# A nanobody against an Actinomycetospora ester cyclase

The target is an ester cyclase from Actinomycetospora, possibly one domain of a larger protein.

Target sequence: MTIRDDIEKGTALYNKGDVDGFCSYYGPETVLTTPDGRFEGLQNIRPYVQSLYDAFPSGGVSVGRYRENGDLYFGEFTVQGVNTGPLAMPDGSQLPATHRSVEVAAVEVARAENGRIVEHRMVWDNMAFLSQLGLVPES

Starting nanobody: EVQLVESGGGLVQAGGSLGLSCSASGLNVEYYIMGWYRQAPGKQREFVARIISSGNINYADTVKGRFTISRDNAKNTVYLQMNSLKPEDTAVYYCSSGRFFGPAYWGQGTLVTVSS

The predicted pose of the binder on its target:
């Protein structure tokens, strides 16, 4: 079983709103790094991933080109969707949905160990993402 | 490393005014959600005011019309102007920062005491 297989299956589960299913490909001490922050361990990862799905409840993730060698995976993905759910604030509160559309291209690096993803880094243009939602000033 | 340092707290009589400052380092206040919270003795921390990256502002009902949050991007500083102060406003005031979906950062707090 390859890292790509796990990425594809995890993405499909996420797109259906099965956040626990998505997180099942991680280990208990996995580190997820995104433009939103560094999330160490499933205890921190699961609420973050849930908050993303809650904001975009169609999921909207499509995986693209990739290369895999040994325990390392490099891939592209896109996120397309409409913000119809609440926006998670850093203090644990929420803002109402903006009802704006997003389209964001991203890259990711994953490292597997003993059949689990133990490091996962995602990179996208977060200013473009937030600007599409109207949450940052236009430059 | 992110640091938030509040200043401007002190003792003020009811009906008076006080301005708080929050100086930020390790982040750019223009691109972060910045807020003020307060915690009175024996009570839970409560929301006071926030300003998001777009410039939109929210206030708690208990302070609306009396408090004003503002942001100076050039000084990387956020302010809370507090007018018509009441004894019920007595609390430690905390500056906060963060991004959507991400964790929050907090300052150490500054004490505001409003005497009757």
């Amino acid at each position: 079983m390859t890292i790509r297989d796990d990425i594809e299956k995890g993405t499909a589960l996420y797109n259906k709103g099965d956040v626990d299913g998505f997180c099942s490909y991680y280990g208990p001490e996995t580190v997820l790094t995104t433009p939103d922050g560094r999330f160490e361990g499933l205890q921190n990862i699961r609420p973050y991933v849930q908050s993303l799905y809650d904001a975009f409840p169609s999921g909207g993730v499509s995986v693209g080109r990739y290369r895999e060698n040994g325990d390392l995976y490099f891939g592209e993905f896109t996120v397309q969707g409409v913000n119809t759910g609440p926006l998670a604030m850093p203090d644990g509160s929420q803002l109402p949905a903006t009802h704006r559309s997003v389209e964001v291209a991203a890259v990711e690096v994953a490292r597997a160990e003993n059949g689990r993803i133990v490091e996962h880094r995602m990179v996208w243009d977060n200013m473009a993402f937030l600007s599409q939602l109207g949450l940052v000033p236009e430059s | 490393e992110v640091q938030l340092v509040e200043s401007g707290g002190g003792l003020v009589q009811a009906g008076g005014s006080l301005g708080l400052s929050c100086s930020a380092s390790g982040l750019n206040v223009e691109y972060y959600i910045m807020g003020w919270y307060r915690q009175a003795p024996g009570k839970q921390r409560e929301f006071v005011a926030r300003i998001i990256s777009s410039g939109n502002i929210n206030y708690a009902d208990t302070v609306k019309g009396r408090f004003t949050i503002s942001r100076d991007n050039a000084k990387n500083t956020v302010y809370l102007q507090m007018n018509s102060l009441k004894p019920e406003d007595t609390a430690v005031y905390y500056c906060s920062s963060g991004r959507f979906f991400g964790p929050a950062y907090w300052g150490q707090g500054t004490l505001v005491t409003v005497s009757s």

The site combines a largely hydrophobic patch around target Leu52, Leu87 and Phe129, a stretch from Met89 to Leu95 containing the acidic Asp91, and a C-terminal loop around Leu135. Numbering is sequential along each chain and follows no antibody scheme. All structures and binding effects come from computation, without measurement. Every replacement is in the nanobody, and each mutant is compared with the parent sequence, the best design up to that point.

## CDR3 and its neighbors at the hydrophobic patch

I33G+S53D+G102L is computed to be strongly unfavorable, with no reliable binding mode. In the parent, Ile33 of CDR1 rests on target Met89 and Pro90, Ser53 of CDR2 meets Val136, and Gly102 of CDR3 skims Asp36, Phe39 and Pro90. Lost hydrophobic contact, a charge beside valine and crowding are all possible causes.

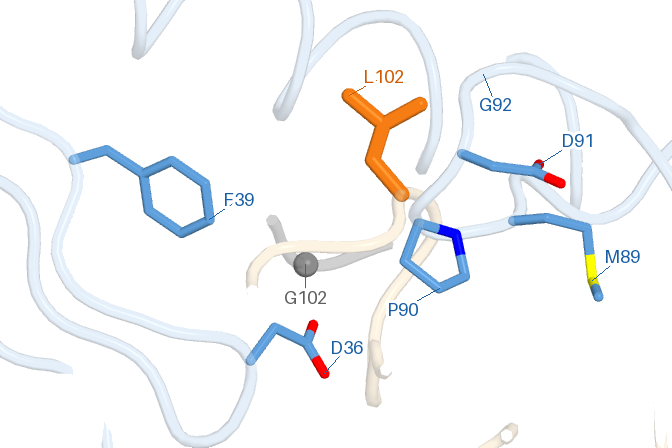
G102L overlaid on the earlier pose near target Asp36, Phe39 and Pro90, with the old side chain gray, the new one orange and target residues blue. Throughout, dashed lines are the polar contacts of just the one model drawn; only those that persist from model to model count as bonds in the text.

F101V has a large negative predicted effect and leaves the pose uncertain. Phe101 in CDR3 normally contacts target Asp36, Tyr48, Ser51, Leu52, Ala55, Leu87 and Phe129, while its backbone hydrogen-bonds to that of Ala88. Valine is hydrophobic too, but probably too short to fill this pocket.

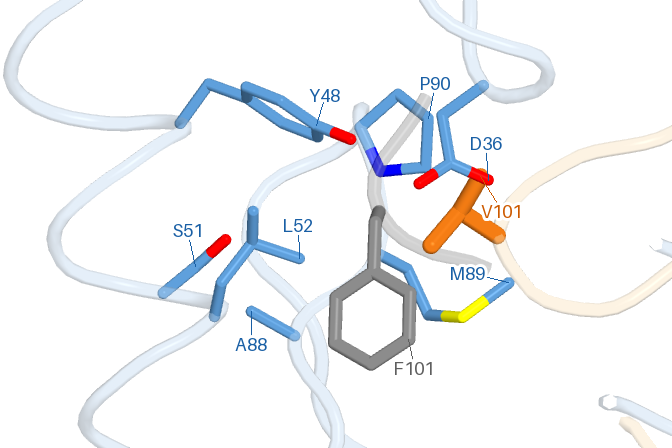
F101V near target Tyr48, Ser51, Leu52 and Ala88.

For R50N+F101M+G102A, the prediction is again strongly negative, and no dependable complex emerges. Asparagine cannot reproduce the salt bridge from CDR2's Arg50 to target Asp91, methionine lacks the flat ring of Phe101, and alanine adds bulk at 102. Their shares cannot be separated here.

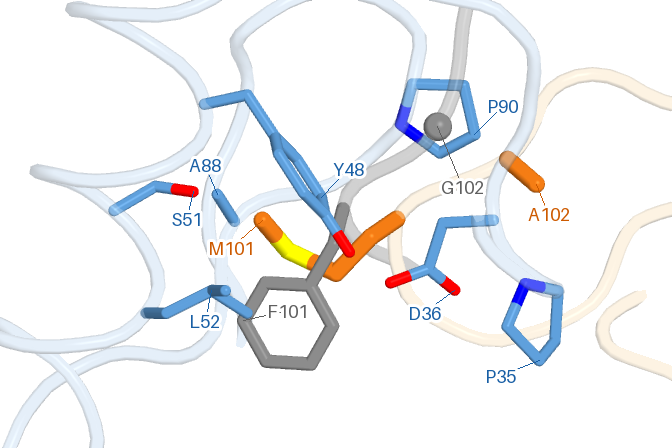
F101M and G102A near target Asp36, Tyr48, Leu52 and Pro90.

G102A alone is computed to be highly unfavorable. Alanine still only brushes target Asp36, Phe39 and Pro90, and now Met89. Binder Ser53 gains a hydrogen bond to the Leu135 backbone, but Pro103 loses contact with Phe39. CDR3 may need glycine's small size or backbone freedom to seat properly.

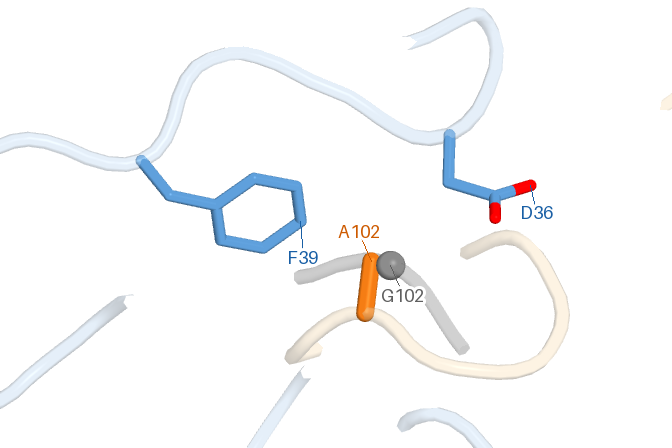
G102A beside target Asp36 and Phe39.

Y31K+G98Q+F101I gives a strongly negative prediction, without a trustworthy pose. In the parent, Tyr31 of CDR1 lies against target Met127, and Gly98 of CDR3 sits at the edge of Pro90. Losing the Phe101 ring could suffice, as with valine, though the other replacements may contribute.

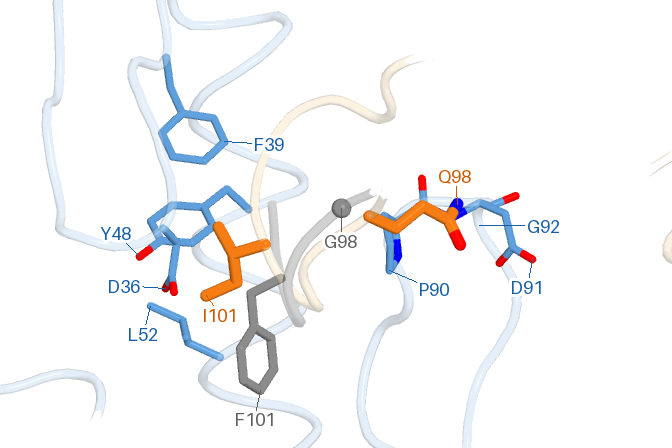
F101I and G98Q overlaid on the earlier pose near target Tyr48, Leu52 and Pro90.

## The C-terminal loop and adjoining contacts

S53P is computed to be favorable and enters the parent sequence. Both serine and proline contact target Val136, so no new partner explains the gain. Proline may offer a better nonpolar surface while holding CDR2 in a suitable shape.

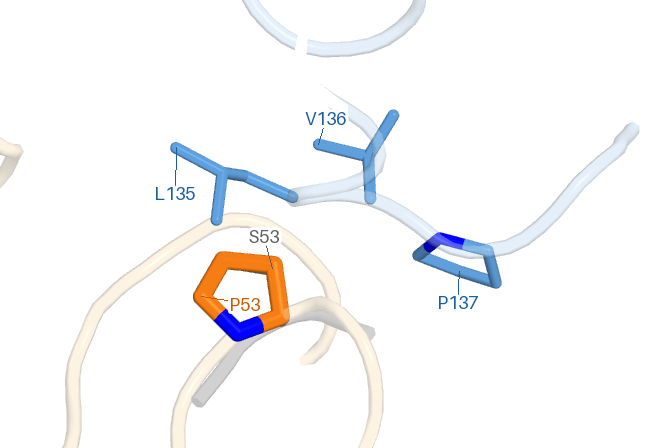
S53P beside target Leu135, Val136 and Pro137.

With E30W+S54K+N58D, the predicted effect is neutral, and the parent is kept. Tryptophan in CDR1 covers target Pro137, which glutamate only grazed. In CDR2, Lys54 contacts Gly134 and Leu135 but lacks serine's backbone hydrogen bond to Leu135, and position 58 stays clear of the target. Gains and losses may cancel.

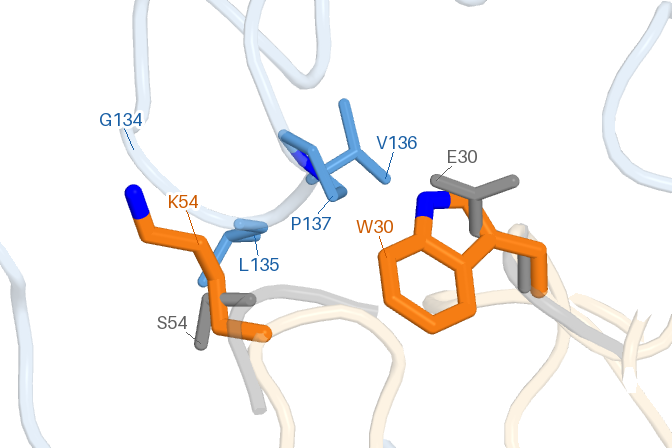
S54K and E30W along target Gly134 through Pro137.

E30D+G98S+F100Y is computed to be very unfavorable. Asp30 remains marginal at target Pro137, and Ser98 meets Pro90 more fully than glycine did. In CDR3, Tyr100 keeps phenylalanine's contacts with Leu87, Leu95 and Leu135 but trades Met89 for Leu130. Binder Ile33 loses Pro90, and Ser54 lets go of Leu135. A hydroxyl among leucines or added bulk at 98 could be shifting the interface.

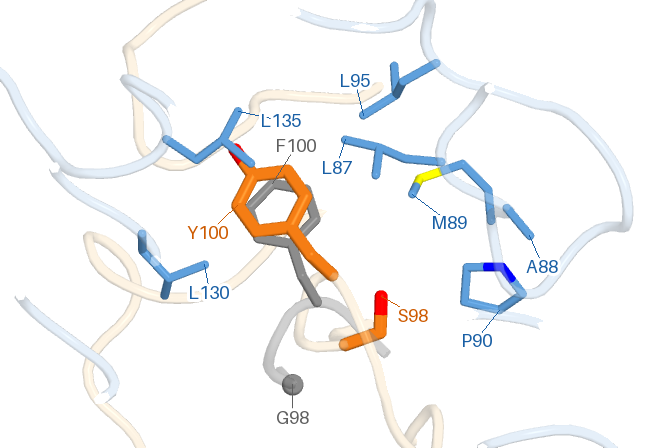
F100Y and G98S among target Leu87, Met89, Pro90, Leu95 and Leu130.

## Around Met89 and Asp91, and the flanking surfaces

The predicted effect of R50Y+G98Y+G102T is sharply negative, and the nanobody cannot be placed reliably. Arg50 contacts target Met89, pairs with Asp91 and hydrogen-bonds to Ser93. Tyrosine removes its charge while both CDR3 glycines gain bulk, so several causes are plausible.

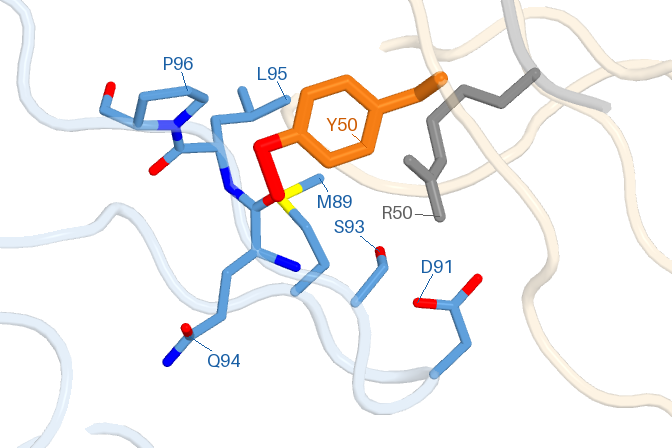
R50Y near target Met89, Asp91 and Ser93.

P53V is computed to be unfavorable. Valine touches target Val136 just as proline does, so the contacts do not explain the loss. The result suggests that proline's ring shape or backbone restraint matters beyond hydrophobicity.

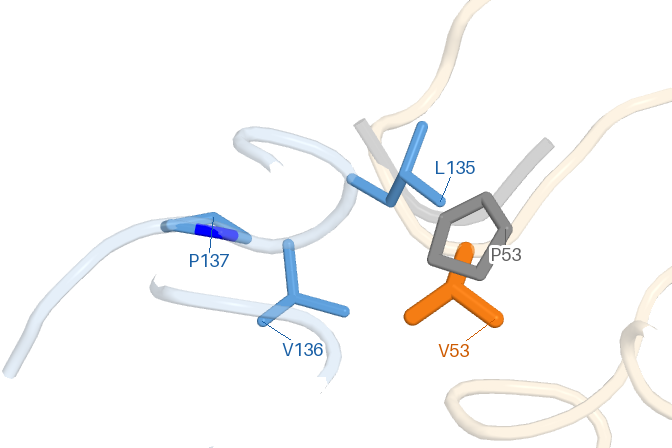
P53V beside target Leu135, Val136 and Pro137.

S54N+F100V+F101Y has a negative predicted effect. Asn54 hydrogen-bonds to the backbone of target Gly134 but loses serine's hold on Leu135. Of phenylalanine's partners, Val100 retains only Leu135. Tyr101 keeps the Ala88 backbone bond and adds a hydrogen bond to the Ser51 backbone, yet loses Tyr48, Ala55 and Phe129. Binder Ile33 and Pro103 also lose contacts, while Pro53 and Arg99 gain some. Poorer hydrophobic filling probably outweighs the additions.

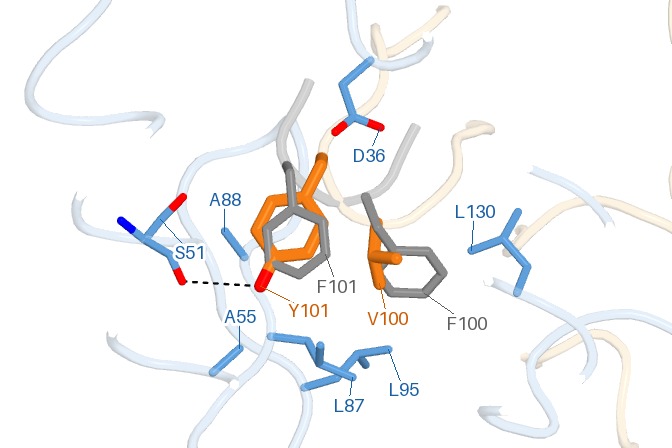
F101Y and F100V near target Ser51, Leu87, Ala88 and Leu95.

For P103H, the computed effect is unfavorable. Either residue at this CDR3 position lies against target Phe39, leaving no obvious explanation in the contacts. Proline may help maintain the loop shape that presents Phe101.

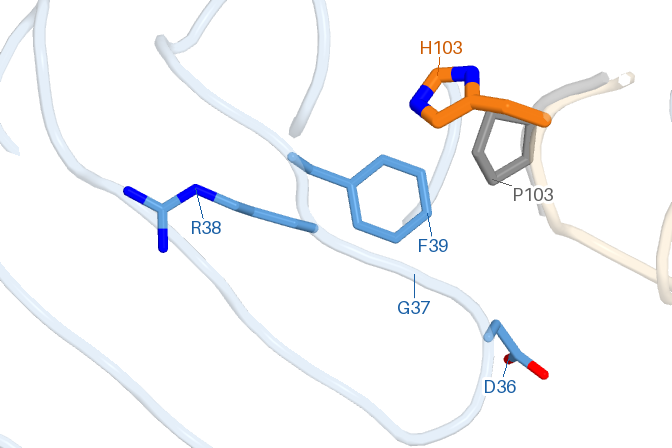
P103H beside target Gly37 and Phe39.

Y31K+R50H+N58D produces a large negative predicted effect. Lys31 hardly reaches target Met127, where tyrosine made firm contact. His50, shorter than arginine and mostly uncharged, keeps Met89 but loses the bonds to Asp91 and Ser93. Asp58 has no stable partner, and binder Phe100 gains Leu130. The losses at 31 and 50 are the likeliest causes.

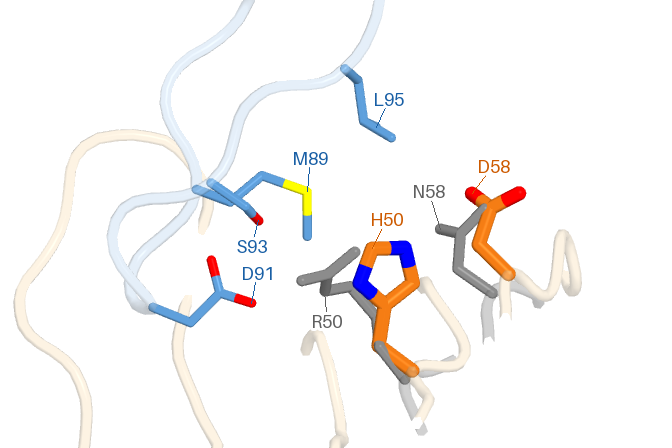
R50H and N58D, with target Met89, Asp91, Ser93 and Leu95.

I52N+G98L+G102S is computed to be strongly unfavorable and yields no convincing pose. Ile52 of CDR2 lies only loosely against target Leu95, and both glycines make light contact with Pro90. Enlarging the glycines may disrupt CDR3, although a polar residue at 52 could also be costly.

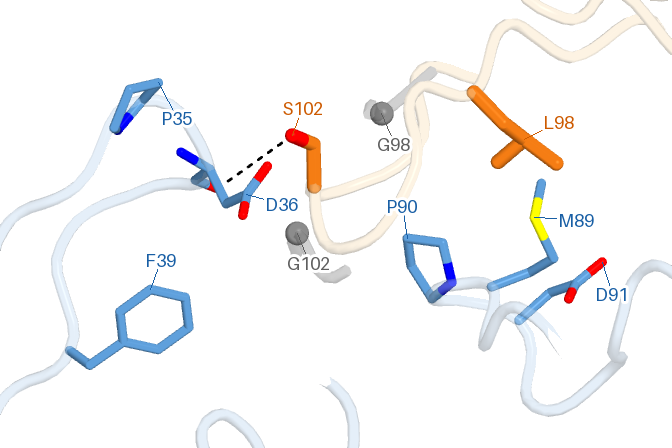
G102S and G98L near target Asp36, Phe39 and Pro90.

## CDR2 and the rim of the site

The predicted effect of M34T+S54N+R99Q is positive, and all three replacements join the parent sequence. This time Asn54 preserves serine's contact and backbone bond with target Leu135, adds a hydrogen bond to the Gly134 backbone, and reaches Val136. Position 34 in CDR1 has no lasting target contact, and Gln99 in CDR3, like arginine, stays peripheral near Pro35 and Asn126. The asparagine amide offers the clearest explanation, but its effect is not isolated.

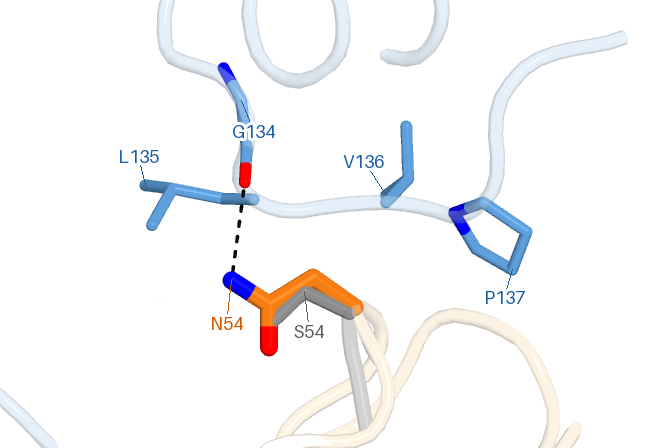
S54N along target Gly134, Leu135, Val136 and Pro137.

I52M+N54D+G102S is computed to be unfavorable. Position 52 shifts from target Leu95 to Met89. Asp54, whose charged side chain cannot donate to a backbone carbonyl, loses both of asparagine's hydrogen bonds. Ser102 gains one to the Asp36 backbone, but binder Arg50 loses its bond to Ser93 and Phe101 loses Tyr48. Either the aspartate or the serine could account for the decline.

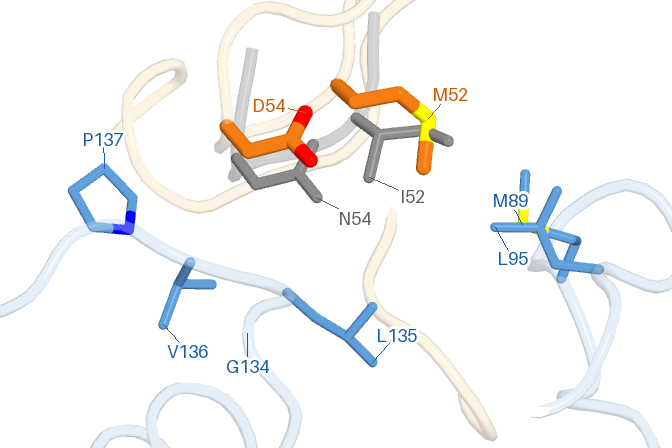
N54D and I52M near target Met89, Leu95, Gly134 and Leu135.

E30R+R50K+N56I has a positive predicted effect and becomes the parent sequence. Arg30 settles against target Pro137, which glutamate scarcely met, and hydrogen-bonds to the Ser139 backbone. Lys50 preserves arginine's interactions with Met89, Asp91 and Ser93. In CDR2, Ile56 lightly touches Leu95, where asparagine had no steady contact, and Ile52 gains Met89. Extending the rim while keeping the salt bridge plausibly helps, though no single replacement can be credited.

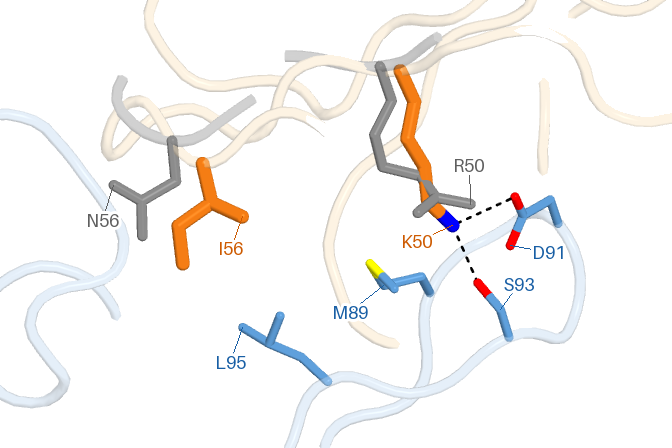
R50K and N56I near target Met89, Asp91, Ser93 and Leu95.

## The resulting design

The best design overall carries E30R+M34T+R50K+S53P+S54N+N56I+R99Q. Its predicted binding is far better than that of the starting nanobody, and its interface is modelled with confidence.

Final nanobody: EVQLVESGGGLVQAGGSLGLSCSASGLNVRYYITGWYRQAPGKQREFVAKIIPNGIINYADTVKGRFTISRDNAKNTVYLQMNSLKPEDTAVYYCSSGQFFGPAYWGQGTLVTVSS

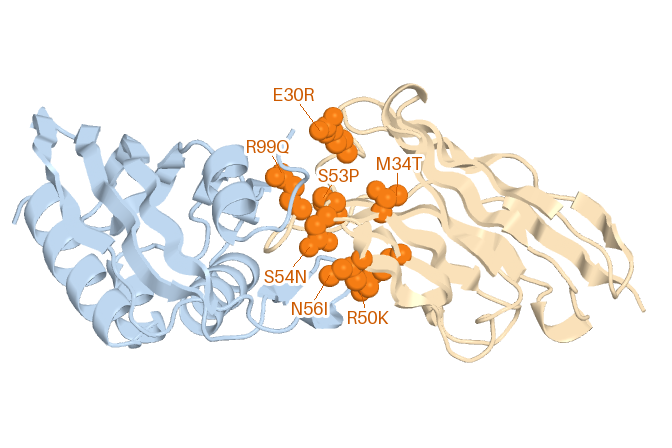
The final complex, with the target pale blue, the binder pale orange and side chains that differ from the start as orange spheres.

## What the target asks of a binder

The predictions favor a hydrophobic CDR3 core, with Phe101 in the pocket lined by target Tyr48, Leu52, Leu87 and Phe129, and Phe100 among Met89 and the nearby leucines. Gly102 and Pro103 appear to support that arrangement.

Around target Met89, Pro90 and Asp91, the favored designs keep binder Ile33 and Ile52 for nonpolar contact, framework Tyr37 for a hydrogen bond to Asp91, and arginine or lysine at 50 for the salt bridge. Along the C-terminal loop, they use Pro53 against Val136, Asn54 for bonds to the backbone, and Arg30 beside Pro137, with Tyr31 reaching Met127. Of these, only Pro53 is tested on its own.

The predictions argue most directly against valine at 101 or 53, alanine at 102 and histidine at 103. Evidence from combined replacements also discourages other substitutions of either phenylalanine, any side chain at 98 or 102, loss of the positive charge at 50, lysine at 31 and aspartate at 54.